Reshaping a minibinder against a PPOX class oxidoreductase

The starting design is a helical minibinder of 90 residues, set against a PPOX class F420-dependent oxidoreductase from Mycobacteriales. Nothing here is measured at the bench: every structure and every outcome is a computer prediction.

The target sequence: MNEQELATLASDLAKAPHIATVGTIEPDGSPQLSPVWITHDDNTVTFSTVEGRRKHTNIDRDPRISISITDSENPMRCIELRGRAVIVDDPDGDLIQRLSLAYTGSTWTEKDPEARRVIIRLTPQRLVGRS

The starting binder: VDLVLVQAMMQLLRKIDRDGDPADFAAIIALLSKASEVSSDVREYAPPLRALARELESSSSSSRRERRRVLRVIKRILRKLLQKLMEDFQ

Co-folded model of the target and the binder:
């Protein structure tokens, strides 16, 4: 696939409510994978997490991540986005509320009322895809 | 967490919102029954969903208002279960 086709696939998959997998780097260099809800804005892919959670502390230490999105209705359609993430404060939890509405149809209720939300933002530096 | 079940529940919710008729609901109940053997969260929510599924099946002459009400309750329960299953990852 050429760059244009990859960018189109990434946008298409990131705008639908597919569950993505994020890969982060553990202190010993091994990969850590977890499922996340994502959205796509202006060539960035974003997800929400809580300050101090494993993926947050990993990204804070080493910002290199991968995000894999597979089409839930056609698993042969997939994209991997690679790059360095940026952590942005989200004190009102606006992103998790938007993601919960998109993925479940309702607002999000925090299990821990003291949870501090952050946004993880990735501008992809590399795309790897299959269709 | 059982991502196959999560994806199936998400697809069912979208179909109810789009069409108002959950043709695959019996299949979801079967998945829930299997998952309840290993998940306390699923075990808590599966009985009321099963009861509502029976209510939909037995009401061949139900008004559209009654059907919409039952579907609204089903959606509420499914949304709660989805958040419960995913809360440690978000």
């Amino acid at each position: 696939m050429n760059e244009q086709e990859l960018a189109t696939l990434a946008s298409d998959l990131a705008k639908a409510p597919h569950i993505a997998t994020v890969g982060t780097i553990e202190p010993d260099g091994s990969p850590q994978l977890s499922p996340v809800w994502i959205t796509h804005d202006d060539n960035t892919v974003t997800f929400s997490t809580v300050e101090g959670r494993r993926k947050h502390t990993n990204i804070d230490r080493d910002p290199r991540i991968s995000i894999s999105i597979t089409d839930s209705e056609n698993p042969m359609r997939c994209i991997e986005l690679r790059g360095r993430a940026v952590i942005v404060d989200d004190p009102d939890g606006d992103l998790i509320q938007r993601l919960s509405l998109a993925y479940t149809g309702s607002t999000w209720t925090e299990k821990d009322p003291e949870a501090r939300r952050v946004i993880i933002r990735l501008t992809p530096q590399r795309l790897v895809g299959r269709s | 967490v059982d991502l196959v079940l999560v994806q199936a529940m998400m697809q069912l919710l979208r179909k109810i919102d789009r069409d108002g008729d959950p043709a695959d609901f019996a299949a979801i109940i079967a998945l829930l029954s299997k998952a309840s053997e290993v998940s306390s969260d699923v075990r808590e929510y599966a009985p009321p969903l099963r009861a509502l599924a029976r209510e939909l099946e037995s009401s061949s002459s139900s008004s559209r208002r009654e059907r919409r009400r039952v579907l609204r309750v089903i959606k509420r329960i499914l949304r709660k279960l989805l958040q419960k299953l995913m809360e440690d990852f978000q």

The binder meets the target with its first and fourth helices. On the first, L3, V6, M10 and R14 cover a patch made of the target's P35, I19, Y103 and P17. The fourth runs from R79, beside the target's T104, past M86, which rests on the target's P35 and W37, to E87 and D88, which pair with the target's K111. The last residue, Q90, sits among the target's V36, W37 and W108.

Each candidate is made from the best design so far, called the template, and is compared with it.

Is predicted binding stronger or weaker with R79H and Q90R? Far weaker, and the model finds no convincing placement for the binder. In the template, R79 lies along the target loop from T104 to S106 and hydrogen bonds to its backbone, which a shorter histidine may not reach. Q90 hydrogen bonds to the backbone of the target's P35 and W37, while its own backbone engages the target's R53 and R117. An arginine there would bring positive charge close to both. Either substitution could be responsible.

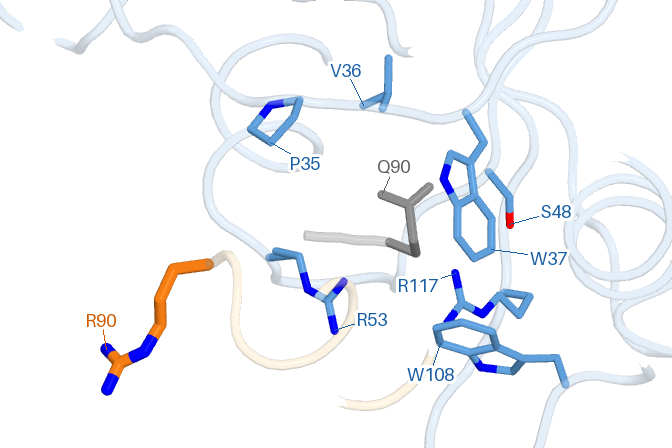
Q90R overlaid on the template's pose near the target's W37, R53 and R117, with the old side chain gray, the new one orange and target residues blue. Dashes in these pictures mark polar contacts in a single prediction; some don't hold up in repeat predictions, and the text doesn't count them.

How does binding fare with L71R and Q90L? It is predicted to be impaired. Binder position 71, on the fourth helix, has no lasting contact with the target as either residue. L90 still fits against the target's V36, W37 and W108, but has no amide to bond with the backbone of P35 and W37. The binder's Q83 also loses its hydrogen bonds to the target's S100 and T107. Those losses may matter, though so might placing a charge where a leucine could be supporting the fold.

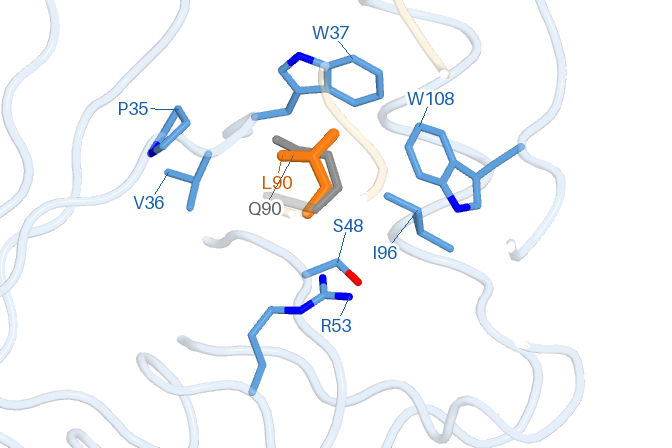
Q90L among the target's V36, W37 and W108.

Which way does binding shift, if at all, with V6L and L82M? The prediction shifts downward. L6 touches the target's I19 just as valine does, and M82 reaches the target's W37 as well as T104. A few contacts appear elsewhere, but the binder's Q90 loses its hydrogen bond to the target's P35 and its packing with V36. Perhaps the longer side chains nudge the end of the helix out of its seat.

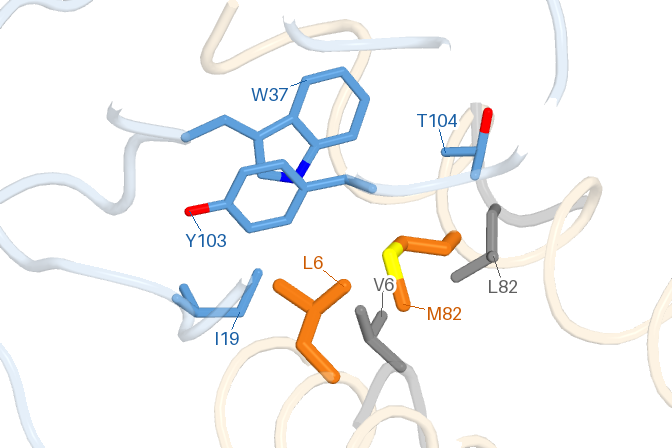
V6L and L82M beside the target's I19, W37 and T104.

Do Q7F and L82W represent an improvement? No, the model shows a large regression, with no reliable complex. In the template, Q7 on the first helix only grazes the target's I19 and S72, and L82 leans on the target's T104. Both substitutions add bulky, rigid rings, and a plausible reading is that at least one has too little room.

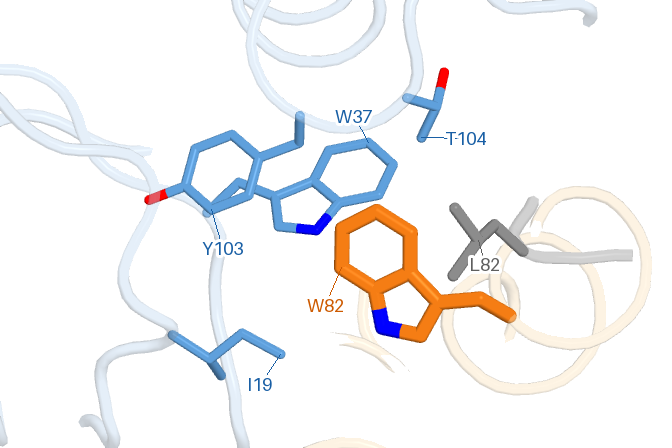
Q7F's partner substitution, L82W, near the target's W37, Y103 and T104.

Would F89E and Q90L make the binder better? Probably not; predicted binding looks about the same, and the template stays. E89 keeps both the contact with the target's P35 and the backbone hydrogen bond to the target's K55, so the ring seems dispensable. L90 again trades side-chain hydrogen bonds for purely nonpolar packing on the target's V36, W37 and W108. That this pair is tolerated casts some suspicion back on L71R.

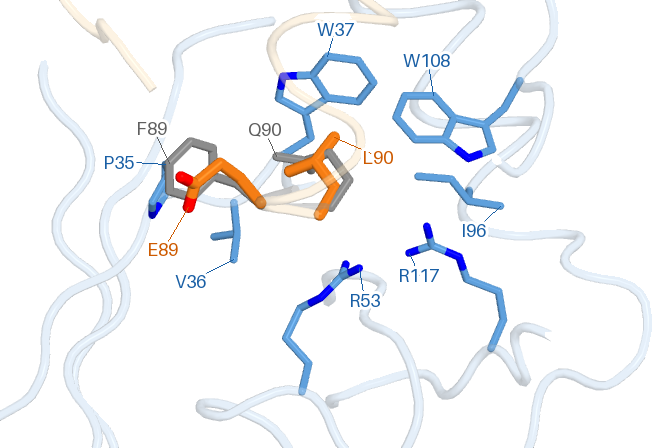
F89E and Q90L near the target's P35, V36, W37 and W108.

Do M10K and E87S enhance binding? No, they sharply reduce it in the prediction, and the binder has no dependable pose. The template's M10 nestles against the target's P17, I19 and Y103, a nonpolar patch where burying a lysine's charge should be costly. E87 rests on the target's W108 and forms a salt bridge with K111, which serine cannot reproduce. This candidate alone cannot separate the two effects.

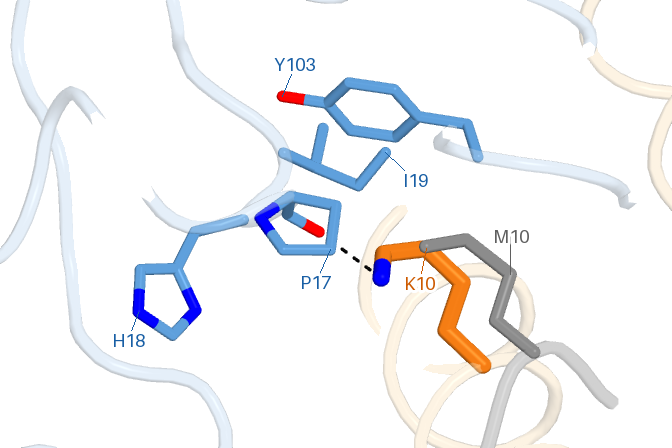
M10K beside the target's P17, I19 and Y103.

Is binding stronger or weaker with M86F and Q90R? Much weaker by prediction, with no trustworthy arrangement of the two proteins. The flexible M86 fits against the target's P35 and W37, where a stiff ring might be awkward. But this is also the second collapse involving arginine at binder position 90, which strengthens the inference that a long, positive side chain is unwelcome near the target's R53 and R117.

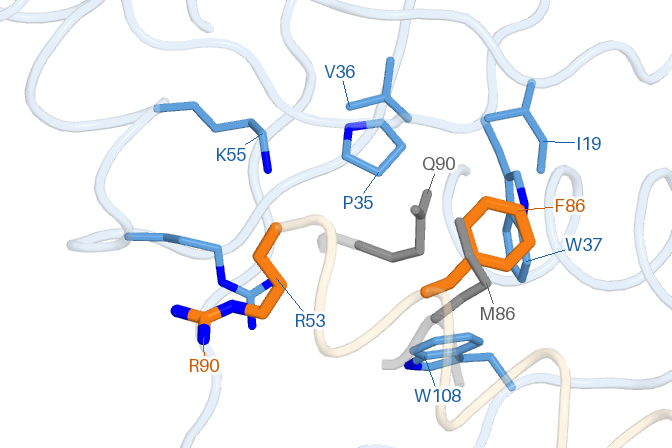
M86F and Q90R overlaid on the template's pose, by the target's P35, W37 and R53.

What becomes of binding with D88K and F89K? It is predicted to be badly impaired, and no clear binding position emerges. D88K turns a salt bridge with the target's K111 into a meeting of like charges. F89K adds another positive charge where the binder's backbone bonds to the target's K55. Since glutamate is tolerated at 89, repulsion seems a likelier explanation than loss of the ring.

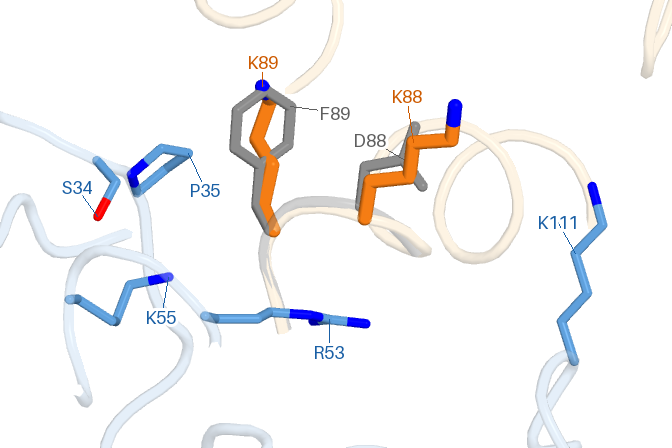
D88K and F89K near the target's R53, K55 and K111.

How does binding move, if at all, with R14H and L82I? It moves upward in the model, and this candidate becomes the template. H14 keeps arginine's contact with the target's P17, while I82 touches the target's W37 in addition to T104. The binder's Q11 gains a hydrogen bond to the target's S72, and its L13 and M86 pick up the target's T104 and I19 respectively, though R79 slips off the target's G105. The helices seem to settle more snugly. Reaching W37 is unlikely to be the whole story, because M82 does that too, and neither substitution can take the credit alone.

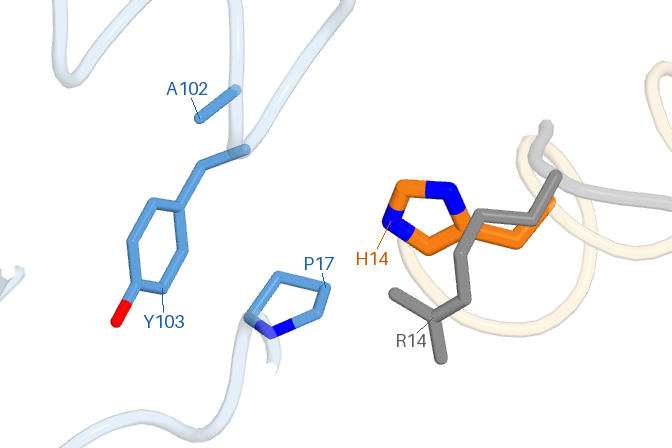
R14H next to the target's P17, A102 and Y103.

Are F89Y and Q90W an improvement? No, they are a predicted regression. Y89 keeps the contacts with the target's P35 and K55. W90 packs against the target's V36, W37, I96 and W108, but gives up glutamine's side-chain hydrogen bonds. The binder's Q7 and M10 each gain a contact, while M86 loses the target's I19 and W37. Leucine forgoes the same bonds in a candidate that holds level, so the added bulk may be what displaces M86.

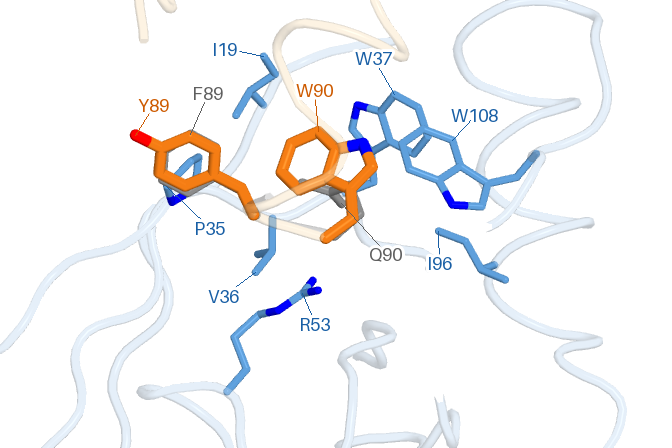
F89Y and Q90W among the target's P35, W37, I96 and W108.

Would E87S and Q90L give a better binder? Probably not; the computed result is about level, and neither is carried forward. S87 loses the salt bridge to the target's K111 and the packing on W108, but still touches K111 and gains a backbone hydrogen bond to the target's R53. L90 retains glutamine's packing partners. The salt bridge thus looks expendable, which points to M10K as the likelier cause of the earlier collapse with E87S.

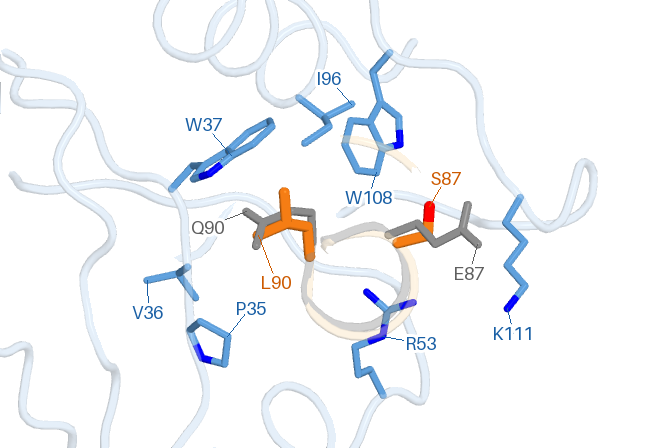
E87S and Q90L near the target's R53, W108 and K111.

Do L3N and L13V enhance binding? No, modelled binding is reduced. On the first helix, L3 rests on the target's P35 and L13 on the target's T104. The polar N3 and the shorter V13 only skim those partners. The binder's V1 moves onto P35, but apparently does not make up for the thinner nonpolar coverage.

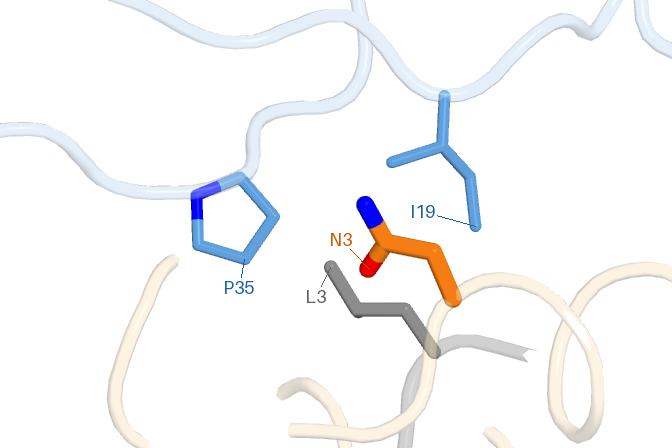
L3N beside the target's I19 and P35.

Stronger or weaker with M10S and Q11R? Weaker, the model predicts. M10 covers the target's I19 and Y103, whereas the small, polar S10 holds no lasting contact. R11 swaps a hydrogen bond to the target's S72 for packing against E73. New hydrogen bonds form from the binder's Q7 and Q83, but I82 loses the target's W37 and Q83 its bond to the target's T109. As with lysine, the result suggests that position 10 needs a nonpolar side chain.

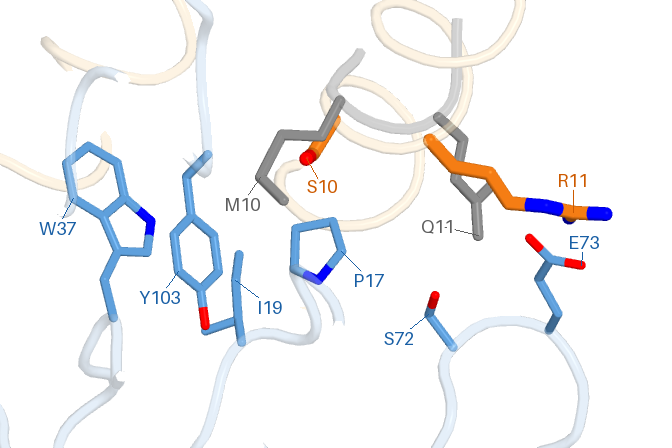
M10S and Q11R near the target's I19, Y103, S72 and E73.

What happens to binding with Y45F and A53V? It is predicted to improve, and this becomes the new template. Both positions are on the binder's third helix, and neither holds a contact with the target before or after. At the interface, the binder's M86 merely loses the target's I19, so the contacts do not explain the gain. Better packing within the binder is one possibility.

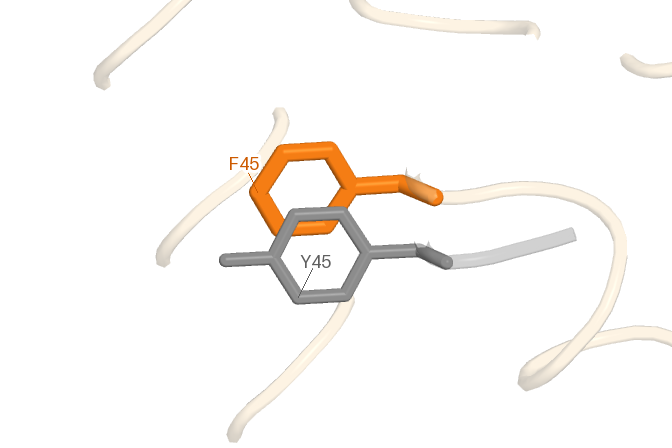
Y45F on the binder, with no target residue close enough to draw.

Does binding shift with M10I and Q90L? It shifts upward in the prediction, and both substitutions pass into the template. I10 touches the target's P17 as well as I19 and Y103. Nearby, the binder's Q7 now packs on I19 and hydrogen bonds to the backbone of P17 and I19. L90 keeps its nonpolar neighbours and its backbone bonds to the target's R53 and R117. The binder's L3 loses a contact with I19, and E87 loses its salt bridge. Since Q90L brings no gain in its other pairings, a closer fit around I10 is the more likely source, although it is never tested alone.

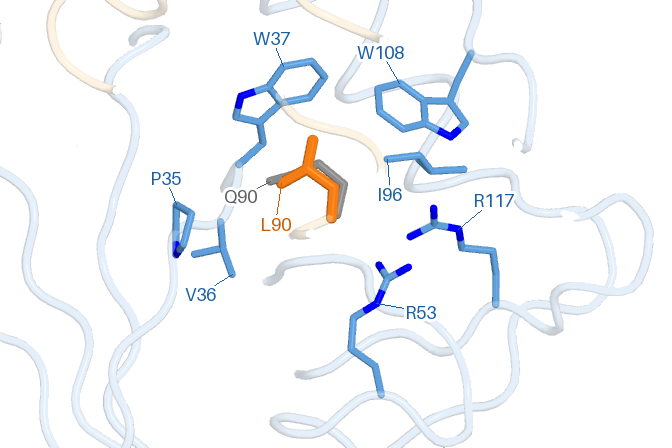
Q90L against the target's V36, W37, I96 and W108.

Do L13F and L90R improve on the template? No, the predicted regression is severe, and the model cannot place the binder with any assurance. F13 puts a larger ring where leucine meets the target's T104. R90 brings a charge into the hollow formed by the target's V36, W37 and W108, close to R53 and R117. All three candidates with arginine here collapse, with a different partner each time, making it the prime suspect.

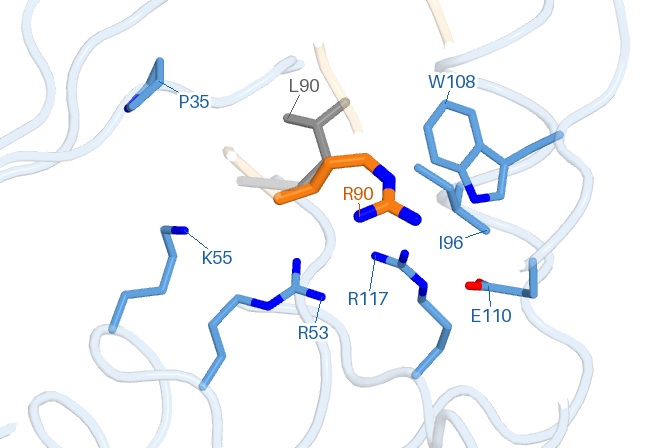
L90R near the target's R53, W108 and R117.

Would L3F and H14I make the binder better? Probably not; the prediction looks worse. F3 touches the target's P35 as leucine does, adding no new partner. In the current template, H14 both packs on the target's P17 and hydrogen bonds to the backbone of A102 and Y103. I14 keeps the packing but cannot make those bonds, which plausibly accounts for the decline.

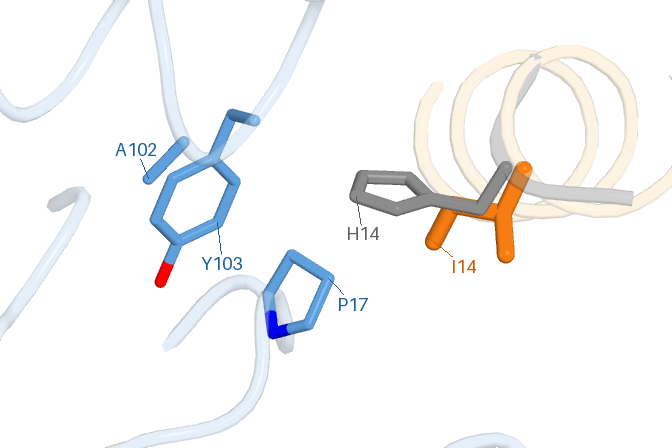
H14I beside the target's P17, A102 and Y103.

The best design overall carries M10I, R14H, Y45F, A53V, L82I and Q90L. It is predicted to bind far better than the starting design, with a confidently modelled interface.

Its sequence: VDLVLVQAMIQLLHKIDRDGDPADFAAIIALLSKASEVSSDVREFAPPLRALVRELESSSSSSRRERRRVLRVIKRILRKLIQKLMEDFL

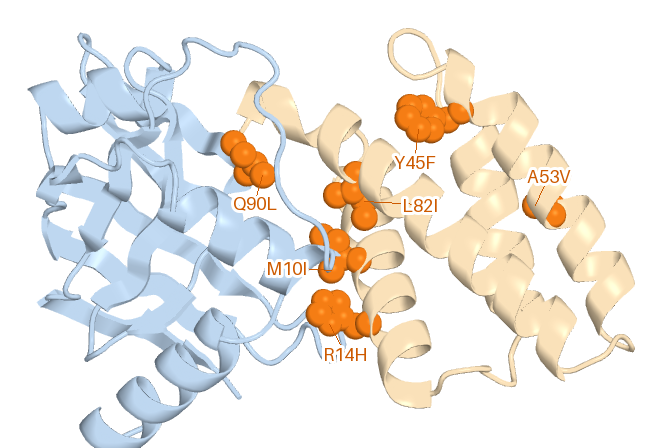
The whole final complex, with the target pale blue, the binder pale orange and the side chains that differ from the start as orange spheres.

On the binder's first helix, the predictions favor moderately sized nonpolar side chains over the target's P17, I19, P35, Y103 and T104: leucine at 3 and 13, valine at 6 and isoleucine at 10. Beside them, Q7 and H14 supply hydrogen bonds to the target's backbone.

On the fourth helix, they favor I82 and M86 against the target's W37, with R79 and Q83 holding the target's stretch from T104 to T109 and an acidic D88 facing the target's K111. Position 90 suits an uncharged residue such as leucine or glutamine, with its backbone bonded to the target's R53 and R117. Positions 87 and 89 appear more forgiving.

With the caution that every substitution is tested in a pair, the predictions argue against positive charge at binder positions 88 to 90, polar or charged residues at 3 and 10, and large rings at 82, 86 and 90.